# Reading a nanobody interface on a bacterial DUF4160 protein

The nanobody studied here covers a mixed surface on a bacterial DUF4160 domain-containing protein: a short strand, the loops on either side of it, and a neighboring helical stretch. Hydrophobic side chains lie among charged and polar ones, so a binder has both shape and chemistry to match. Nothing here comes from experiment; every structure and every effect on binding is a computational prediction.

Target sequence: MPLIKRFANCQVRINLKDHAPPHFHVLMRDGKEALIELSGLEILQGNVPRRELSEVLQWAASNRNMLMNKFEELQK

Starting nanobody: EVQVVESGGGLVQPGGSLRLSCAASGFSADDDIGLMGWYRQAPGNQHERVAIITSLGIADYPDSVKGRFTISRDNAKNTGYLQMNSLKSEDTAVYYCATTAISDYGTSTIYWGQGTQVTVSS

Backbone model:
């Protein structure tokens, strides 16, 4: 599962061969995880704490096209 | 009771402008509104995202509206806005506001408004 971005307490990763709506994973050091949908940045599942979630959402909004392109590349 | 209410839709000529408003209220004091967004749906089509904005004011747009539409928000009023300029007939749709509330624990809920009609016609 490729690493896309590292934050202080979490990482953003995109799975290979994922057929769900385009999304990325937020992985905490403590093992908590969230899935965030790329079209509207909807949290599909999981419960990453609000502080880390907010950092990721701010970054993802600035990088949504790159994330979408990366998701599409990794499904090939 | 959580409420999301759109306003500002209407009939406008091509090249014209409209400003939509989205008033959100009734949220728990413990929740943050982490995202506000505008979506649109024309008859026979799926929903299309036209803008999102974070609580810090970072916005994203699809290419179809980039440069023409501007989303903004007033966090003190829990109100979002969509300024739509250079409108085209292809922009005709029902526009929906979506607000995402995020709890202290990272649980999220999306609240949708009723929609407001935008019609771009000569």

Residues are numbered sequentially along each chain, without an antibody numbering scheme. In the starting model, the binder's CDR1 and CDR3 loops meet at target Arg50, and CDR3 also rests against the strand at target Glu42 and Ile43. CDR2 covers the helix around target Gln58, while the framework approaches target Ser39 and Arg64.

Each mutant is made from the reference, meaning the best design so far, and is compared with it. The starting nanobody is the first reference.

## CDR2 on the helix and CDR3 beside the strand

Thr54Val, in CDR2, is strongly disfavored by the calculation. In the reference, binder Thr54 lies against target Gln58 and forms a hydrogen bond with it. Valine has nearly the same shape but carries a methyl in place of the hydroxyl, and the mutant cannot be placed reliably on the target. This suggests that the hydrogen bond matters.

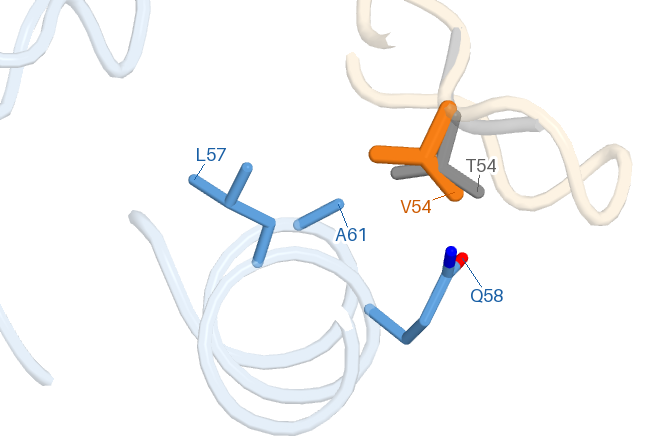
Thr54Val overlaid on the reference pose, with the old side chain gray, the new one orange, and target Leu57, Gln58 and Ala61 blue. Here and below, any dashes link polar atoms that lie close in one sampled model; the text counts only contacts that most of the models share.

Ser108Ile, in CDR3, is predicted to bind much more weakly. The binder's small serine rests on target Ile43, which might seem a good partner for another isoleucine, yet no dependable binding mode emerges. Isoleucine branches at its beta carbon, right beside the backbone, where there may be little room.

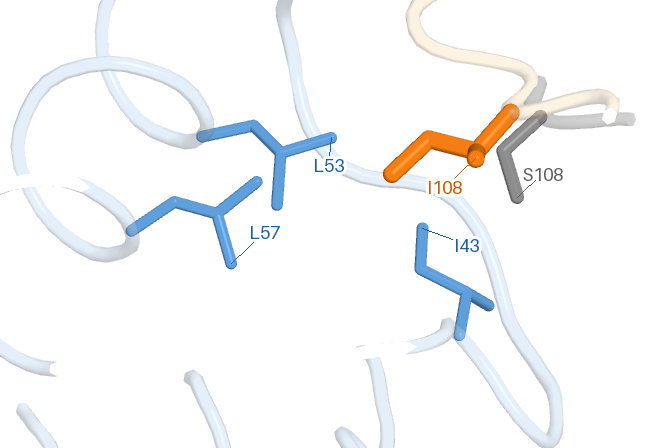
Ser108Ile with target Ile43, Leu53 and Leu57.

Together, Thr54Ser and the CDR3 substitution Asp104Ser are predicted to be very harmful. Serine keeps a hydroxyl at binder position 54 but gives up the methyl that may help seat threonine against target Gln58. At position 104 it removes the charge behind a salt bridge to target Arg50. The mutant's pose is uncertain, and the two effects cannot be separated.

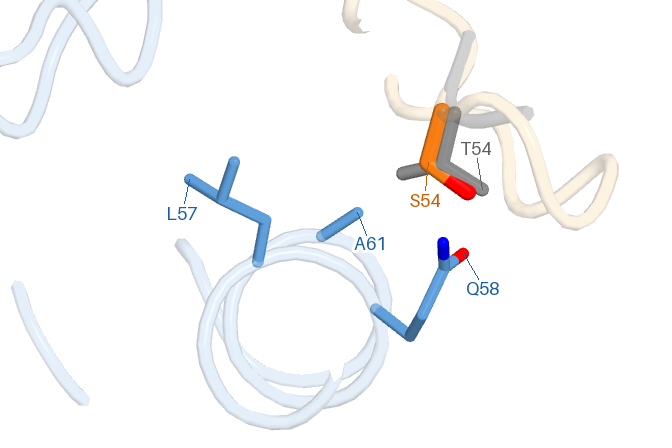
Thr54Ser superimposed on the reference pose, near target Leu57, Gln58 and Ala61.

Ile102Thr, in CDR3, is predicted to impair binding severely. Binder Ile102 nestles against target Arg50 and Leu53, and its backbone hydrogen-bonds to that arginine. With threonine, the model finds no convincing arrangement. A smaller, polar side chain probably makes a poor cover for the leucine and the arginine's hydrocarbon stem.

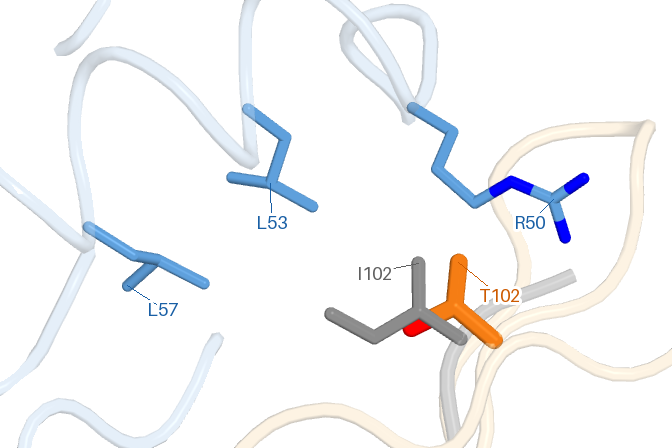
Ile102Thr laid over the reference pose, with target Arg50, Leu53 and Leu57.

## The framework near target Ser39 and Arg64

The framework substitution Arg49His is disfavored by the calculation. Binder Arg49 donates a hydrogen bond to the backbone of target Ser39, but it also lies against target Arg64, bringing like charges together. Histidine would largely remove that repulsion, yet it leaves the pose in doubt. Its short, polar ring may surrender arginine's contacts without supplying useful replacements.

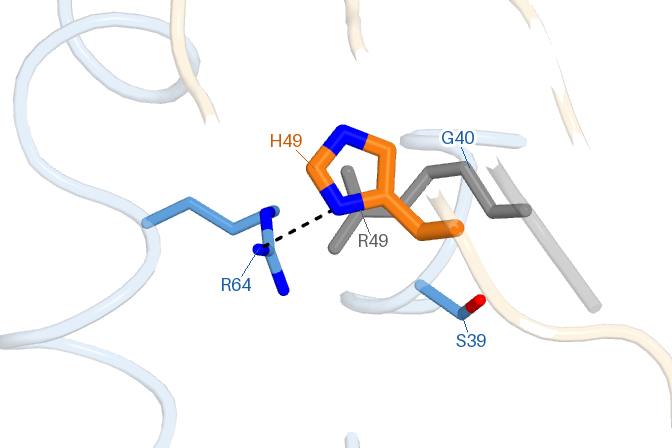
Arg49His beside target Ser39, Gly40 and Arg64.

Arg49Leu, at the same site, is predicted to bind more tightly. Leucine gives up the hydrogen bond to target Ser39 and settles against target Gly40, with no charge to oppose target Arg64. Elsewhere, binder Leu35 gains contact with target Leu57, and binder Tyr105 gains a backbone hydrogen bond to target Asn47. Set beside the histidine result, this suggests that removing the charge pays when the replacement also packs well. The mutant becomes the reference.

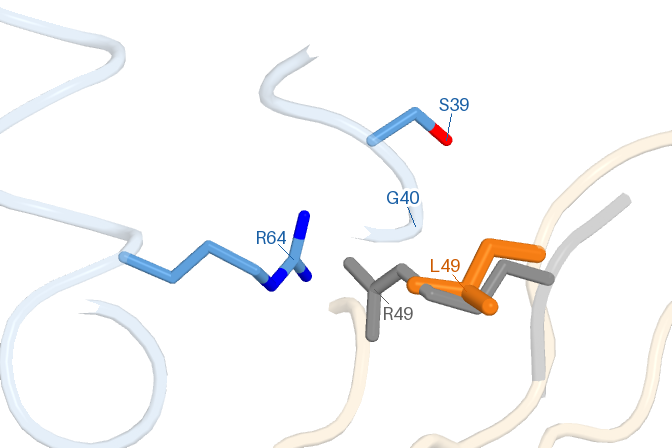
Arg49Leu beside target Ser39, Gly40 and Arg64.

## CDR2 and the middle of CDR3

Thr54Asn is predicted to be highly deleterious. Asparagine can form hydrogen bonds, but its polar atoms sit farther from the backbone than the threonine hydroxyl, and the mutant has no trustworthy pose. Target Gln58 seems to require a particular geometry as well as a polar partner.

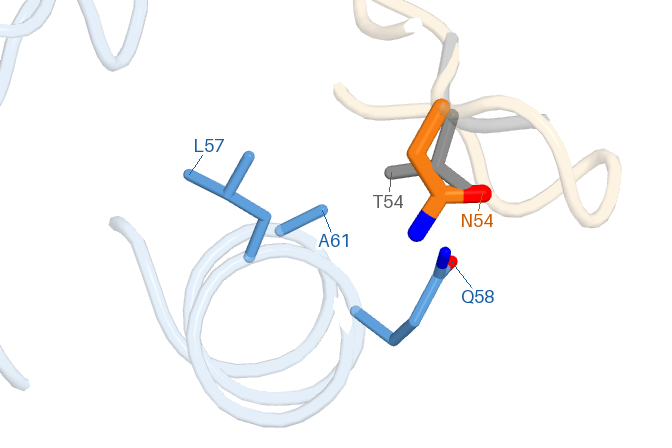
Thr54Asn overlaid on the reference pose, with target Leu57, Gln58 and Ala61.

The mutant combining Ile52Leu in CDR2 with Tyr105Pro in CDR3 is predicted to bind far more weakly. In the reference, binder Ile52 covers target Gly40 and Leu41, while the backbone of binder Tyr105 bonds to target Asn47. Leucine shifts the side chain's branch point, and proline restricts the backbone and removes its amide hydrogen. Either could explain why the complex is no longer well defined.

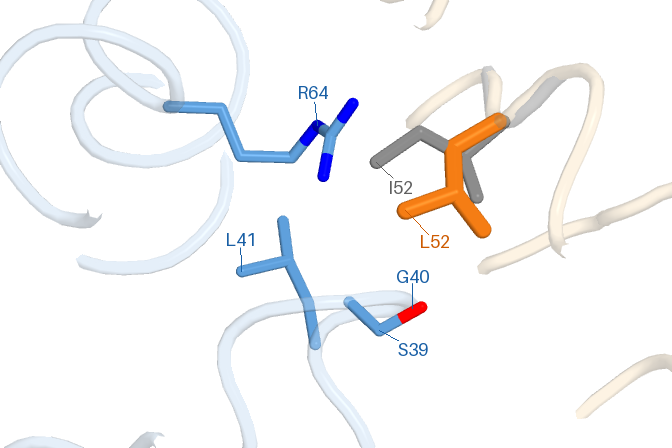
Ile52Leu superimposed on the reference pose, among target Ser39, Gly40, Leu41 and Arg64.

Pairing Ile102Leu with Gly106Leu is strongly disfavored by the calculation. The first reshapes the side chain that meets target Arg50 and Leu53. The second adds bulk where the binder's glycine only grazes the target, around the loop from Asn47 to Pro49. Crowding is plausible, but the pose is unreliable and neither substitution can be singled out.

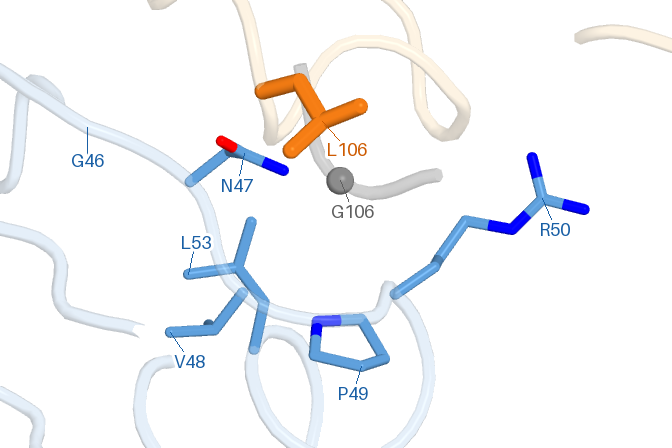
Gly106Leu laid over the reference pose, with target Gly46, Asn47, Val48, Pro49, Arg50 and Leu53.

Tyr105Glu is predicted to improve binding. The tyrosine's backbone hydrogen bond to target Asn47 gives way to glancing contact with target Asn47, Val48 and Pro49, and binder Asp104 loses its salt bridge to target Arg50. These contacts do not explain the gain. Glu105 joins Leu49 in the reference.

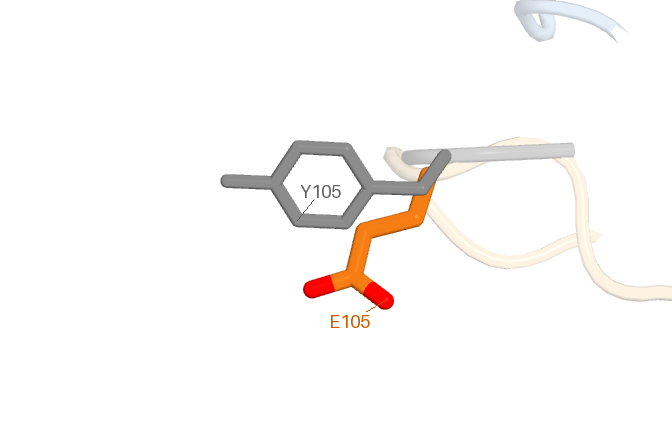
Tyr105Glu, with no target residue near enough to be drawn.

## Along the target strand and its flanking loops

Ser108Met is predicted to be beneficial. In the current reference the serine only brushes target Ile43, whereas methionine lies against both Glu42 and Ile43 of the target strand. Binder Ile52 also recovers contact with target Gly40. Unlike the isoleucine tried earlier, methionine is unbranched and flexible, which may let it extend along the strand without crowding near its own backbone. Met108 is carried forward.

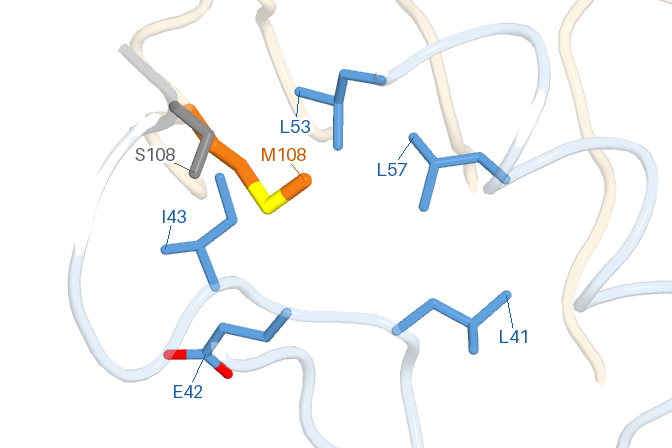
Ser108Met with target Leu41, Glu42, Ile43, Leu53 and Leu57.

Leu49Arg, which restores the original framework residue, is predicted to be harmful. The hydrogen bond to the backbone of target Ser39 returns, but so does the close approach to target Arg64, and binder Ile52 loses contact with target Gly40. The bond apparently does not make up for the repulsion. Leucine, which in this reference rests on target Ser39, stays.

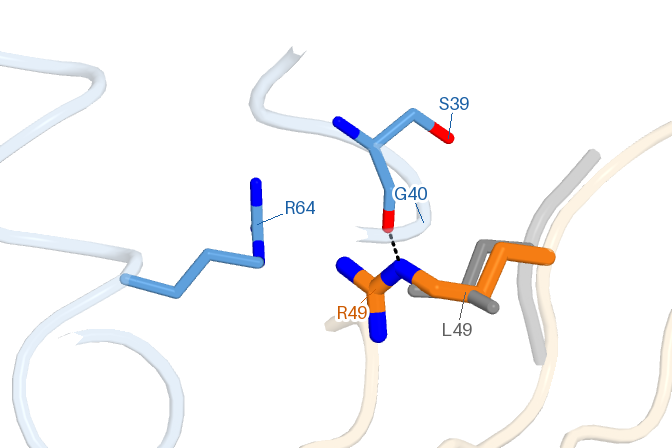
Leu49Arg near target Ser39, Gly40 and Arg64.

With Gly106Asp, the nanobody is predicted to bind much more weakly. Binder Gly106 skims the target loop and nearby Ile43, Arg50 and Leu53, while the aspartate mutant has no credible placement. Here the position changes alone, so the loss can be assigned to it. The site may lack room for a side chain, or CDR3 may need a bend that glycine adopts most easily.

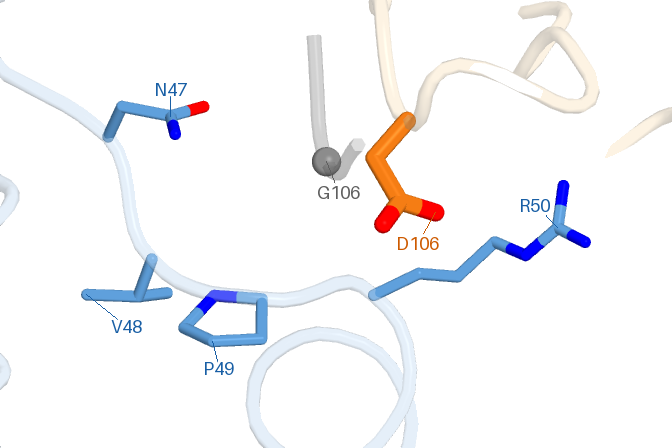
Gly106Asp overlaid on the reference pose, with target Asn47, Val48, Pro49 and Arg50.

Met108Val is predicted to impair binding greatly. Valine still touches target Ile43 but no longer reaches target Glu42. Binder Leu49 gains contact with target Gly40, while binder Glu105 loses a backbone hydrogen bond to target Asn47 that is present in the current reference. Both valine and isoleucine fare poorly at position 108, which points to beta branching as a likely liability.

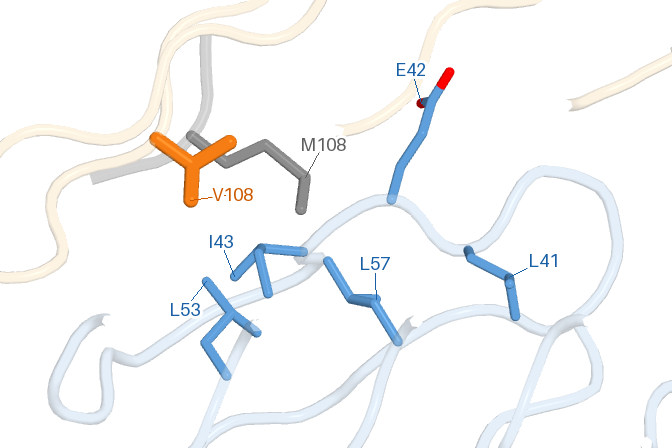
Met108Val with target Leu41, Glu42, Ile43, Leu53 and Leu57.

## CDR3 and CDR1 around target Arg50

Ser103Gln, in CDR3, is disfavored by the calculation. Both the old and the new residue make only marginal contact with target Arg50, and binder Asp104 actually regains its salt bridge to that arginine. The contacts offer no clear reason for the decline, a reminder that an added salt bridge need not mean a better design.

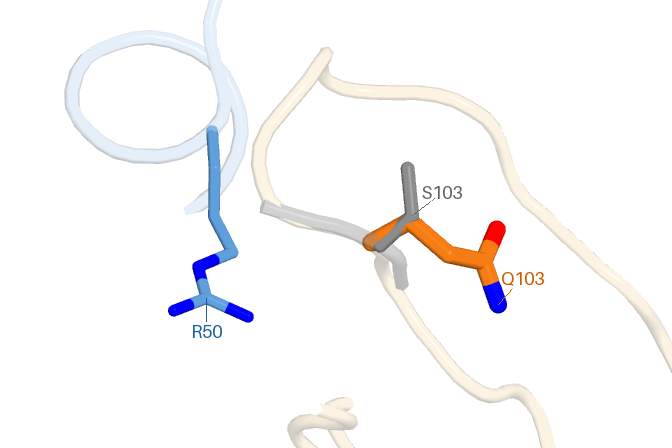
Ser103Gln next to target Arg50.

Asp104Gln together with Gly106Tyr is predicted to be very deleterious. Both positions go from light contact to closer packing, the glutamine against target Arg50 and the tyrosine against target Asn47, Val48 and Pro49. However, binder Glu105 loses its backbone hydrogen bond to target Asn47. The ring may displace CDR3, which would fit the other replacements of Gly106, although the glutamine could also contribute.

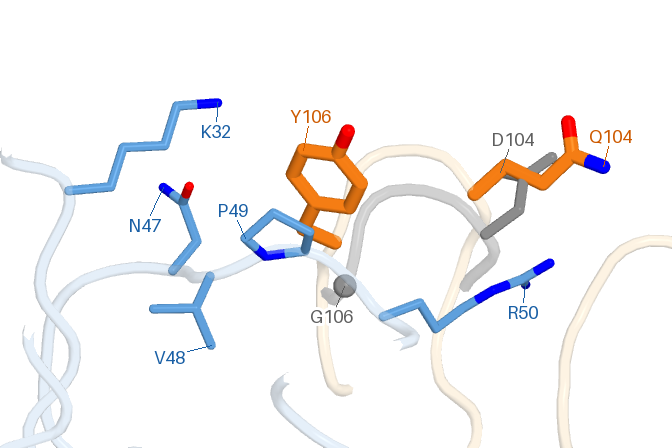
Gly106Tyr and Asp104Gln with target Lys32, Asn47, Val48, Pro49 and Arg50.

Thr100Gln together with Asp104Glu, both in CDR3, is predicted to be helpful. Binder Thr100 has no lasting contact with the target, but the longer glutamine hydrogen-bonds to the backbone of target Leu41. Where binder Asp104 hardly meets target Arg50, glutamate lies against it, and their backbones share a hydrogen bond. Binder Tyr39 also gains a hydrogen bond to target Glu42, although packing is lost between binder Ile52 and target Gly40 and between binder Asp60 and target Arg64. Extra reach may help at either position, but the credit cannot be divided. Both substitutions enter the reference.

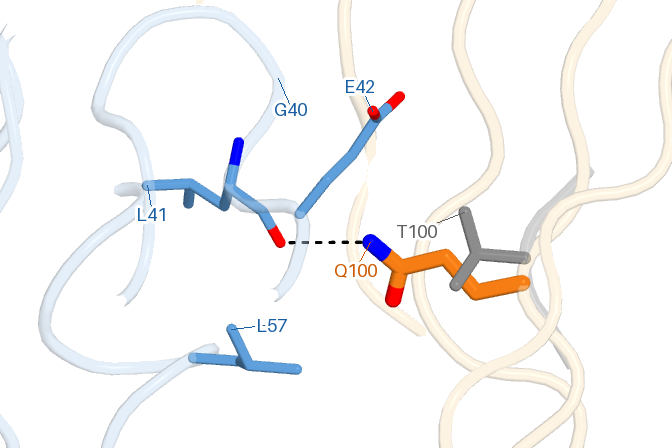
Thr100Gln with target Gly40, Leu41, Glu42 and Leu57.

Asp32Arg, in CDR1, is predicted to bind far more weakly. Binder Asp32 sits against target Arg50 and forms a salt bridge with it, whereas the mutant cannot be positioned with any certainty. Reversing the charge probably turns attraction into repulsion just where CDR1 and CDR3 converge.

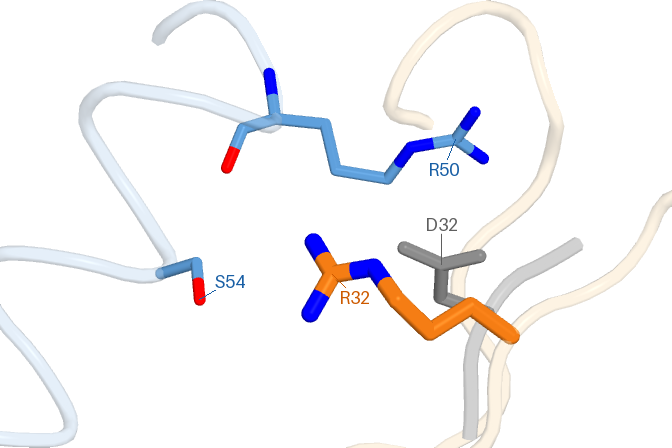
Asp32Arg superimposed on the reference pose, near target Arg50 and Ser54.

Combining Asp30Trp in CDR1 with Ile102Tyr in CDR3 is predicted to impair binding. Both positions keep their backbone hydrogen bonds to target Arg50, and the tyrosine extends the old packing to target Ile43 and Leu57. Binder Ile52 and Asp60 recover their packing, and binder Gln100 moves its hydrogen bond from the backbone of target Leu41 to that of Gly40. Meanwhile, the salt bridge between binder Asp32 and target Arg50 disappears. That loss may outweigh the added contact, though either substitution could be responsible. Neither is kept.

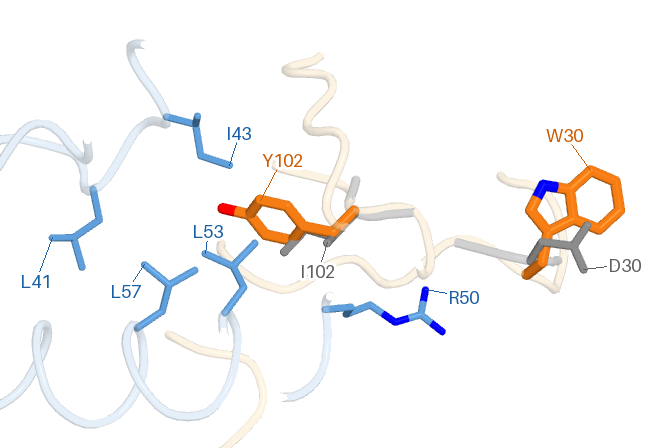
Ile102Tyr and Asp30Trp with target Leu41, Ile43, Arg50, Leu53 and Leu57.

## The interface as a whole

The best design carries Arg49Leu, Thr100Gln, Asp104Glu, Tyr105Glu and Ser108Met. It is strongly favored by the calculation over the starting nanobody, and its interface is modelled with confidence.

Final nanobody: EVQVVESGGGLVQPGGSLRLSCAASGFSADDDIGLMGWYRQAPGNQHELVAIITSLGIADYPDSVKGRFTISRDNAKNTGYLQMNSLKSEDTAVYYCATQAISEEGTMTIYWGQGTQVTVSS

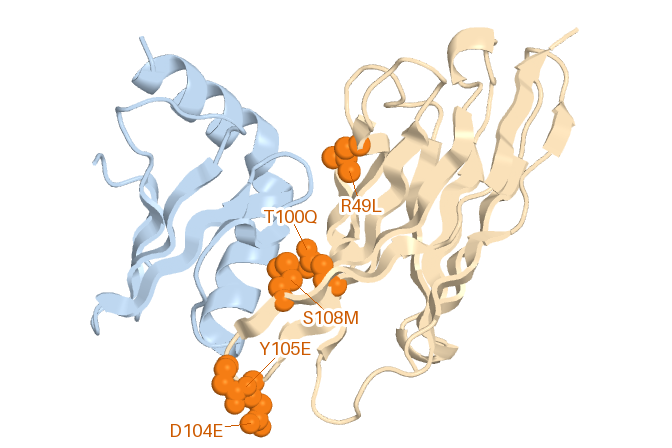
The final complex, with the target pale blue, the binder pale orange, and side chains that differ from the start shown as orange spheres.

The predictions favor a binder that surrounds target Arg50 with an acidic side chain at position 32, hydrophobic isoleucine at 102, and backbone hydrogen bonds from positions 30, 102 and 104. On the helix, they favor threonine at binder position 54 facing target Gln58, where neither valine nor asparagine can stand in. Binder Ser55, Leu56 and Ile58 complete that patch, and binder Asp60 pairs with target Arg64, though these positions are untested.

Along the target strand, the calculation prefers a long, unbranched hydrophobic side chain at binder position 108 and an uncharged aliphatic one at 49. It also favors Gln100, which reaches the strand's backbone, in combination with Glu104, and it prefers glutamate to tyrosine at 105 for reasons that remain unclear.

The predictions argue against positive charge beside target Arg50 or Arg64, beta branching at binder position 108, and replacing binder Gly106. Bulky side chains that add contact while existing hydrogen bonds or salt bridges disappear are also predicted to be a poor trade on this surface.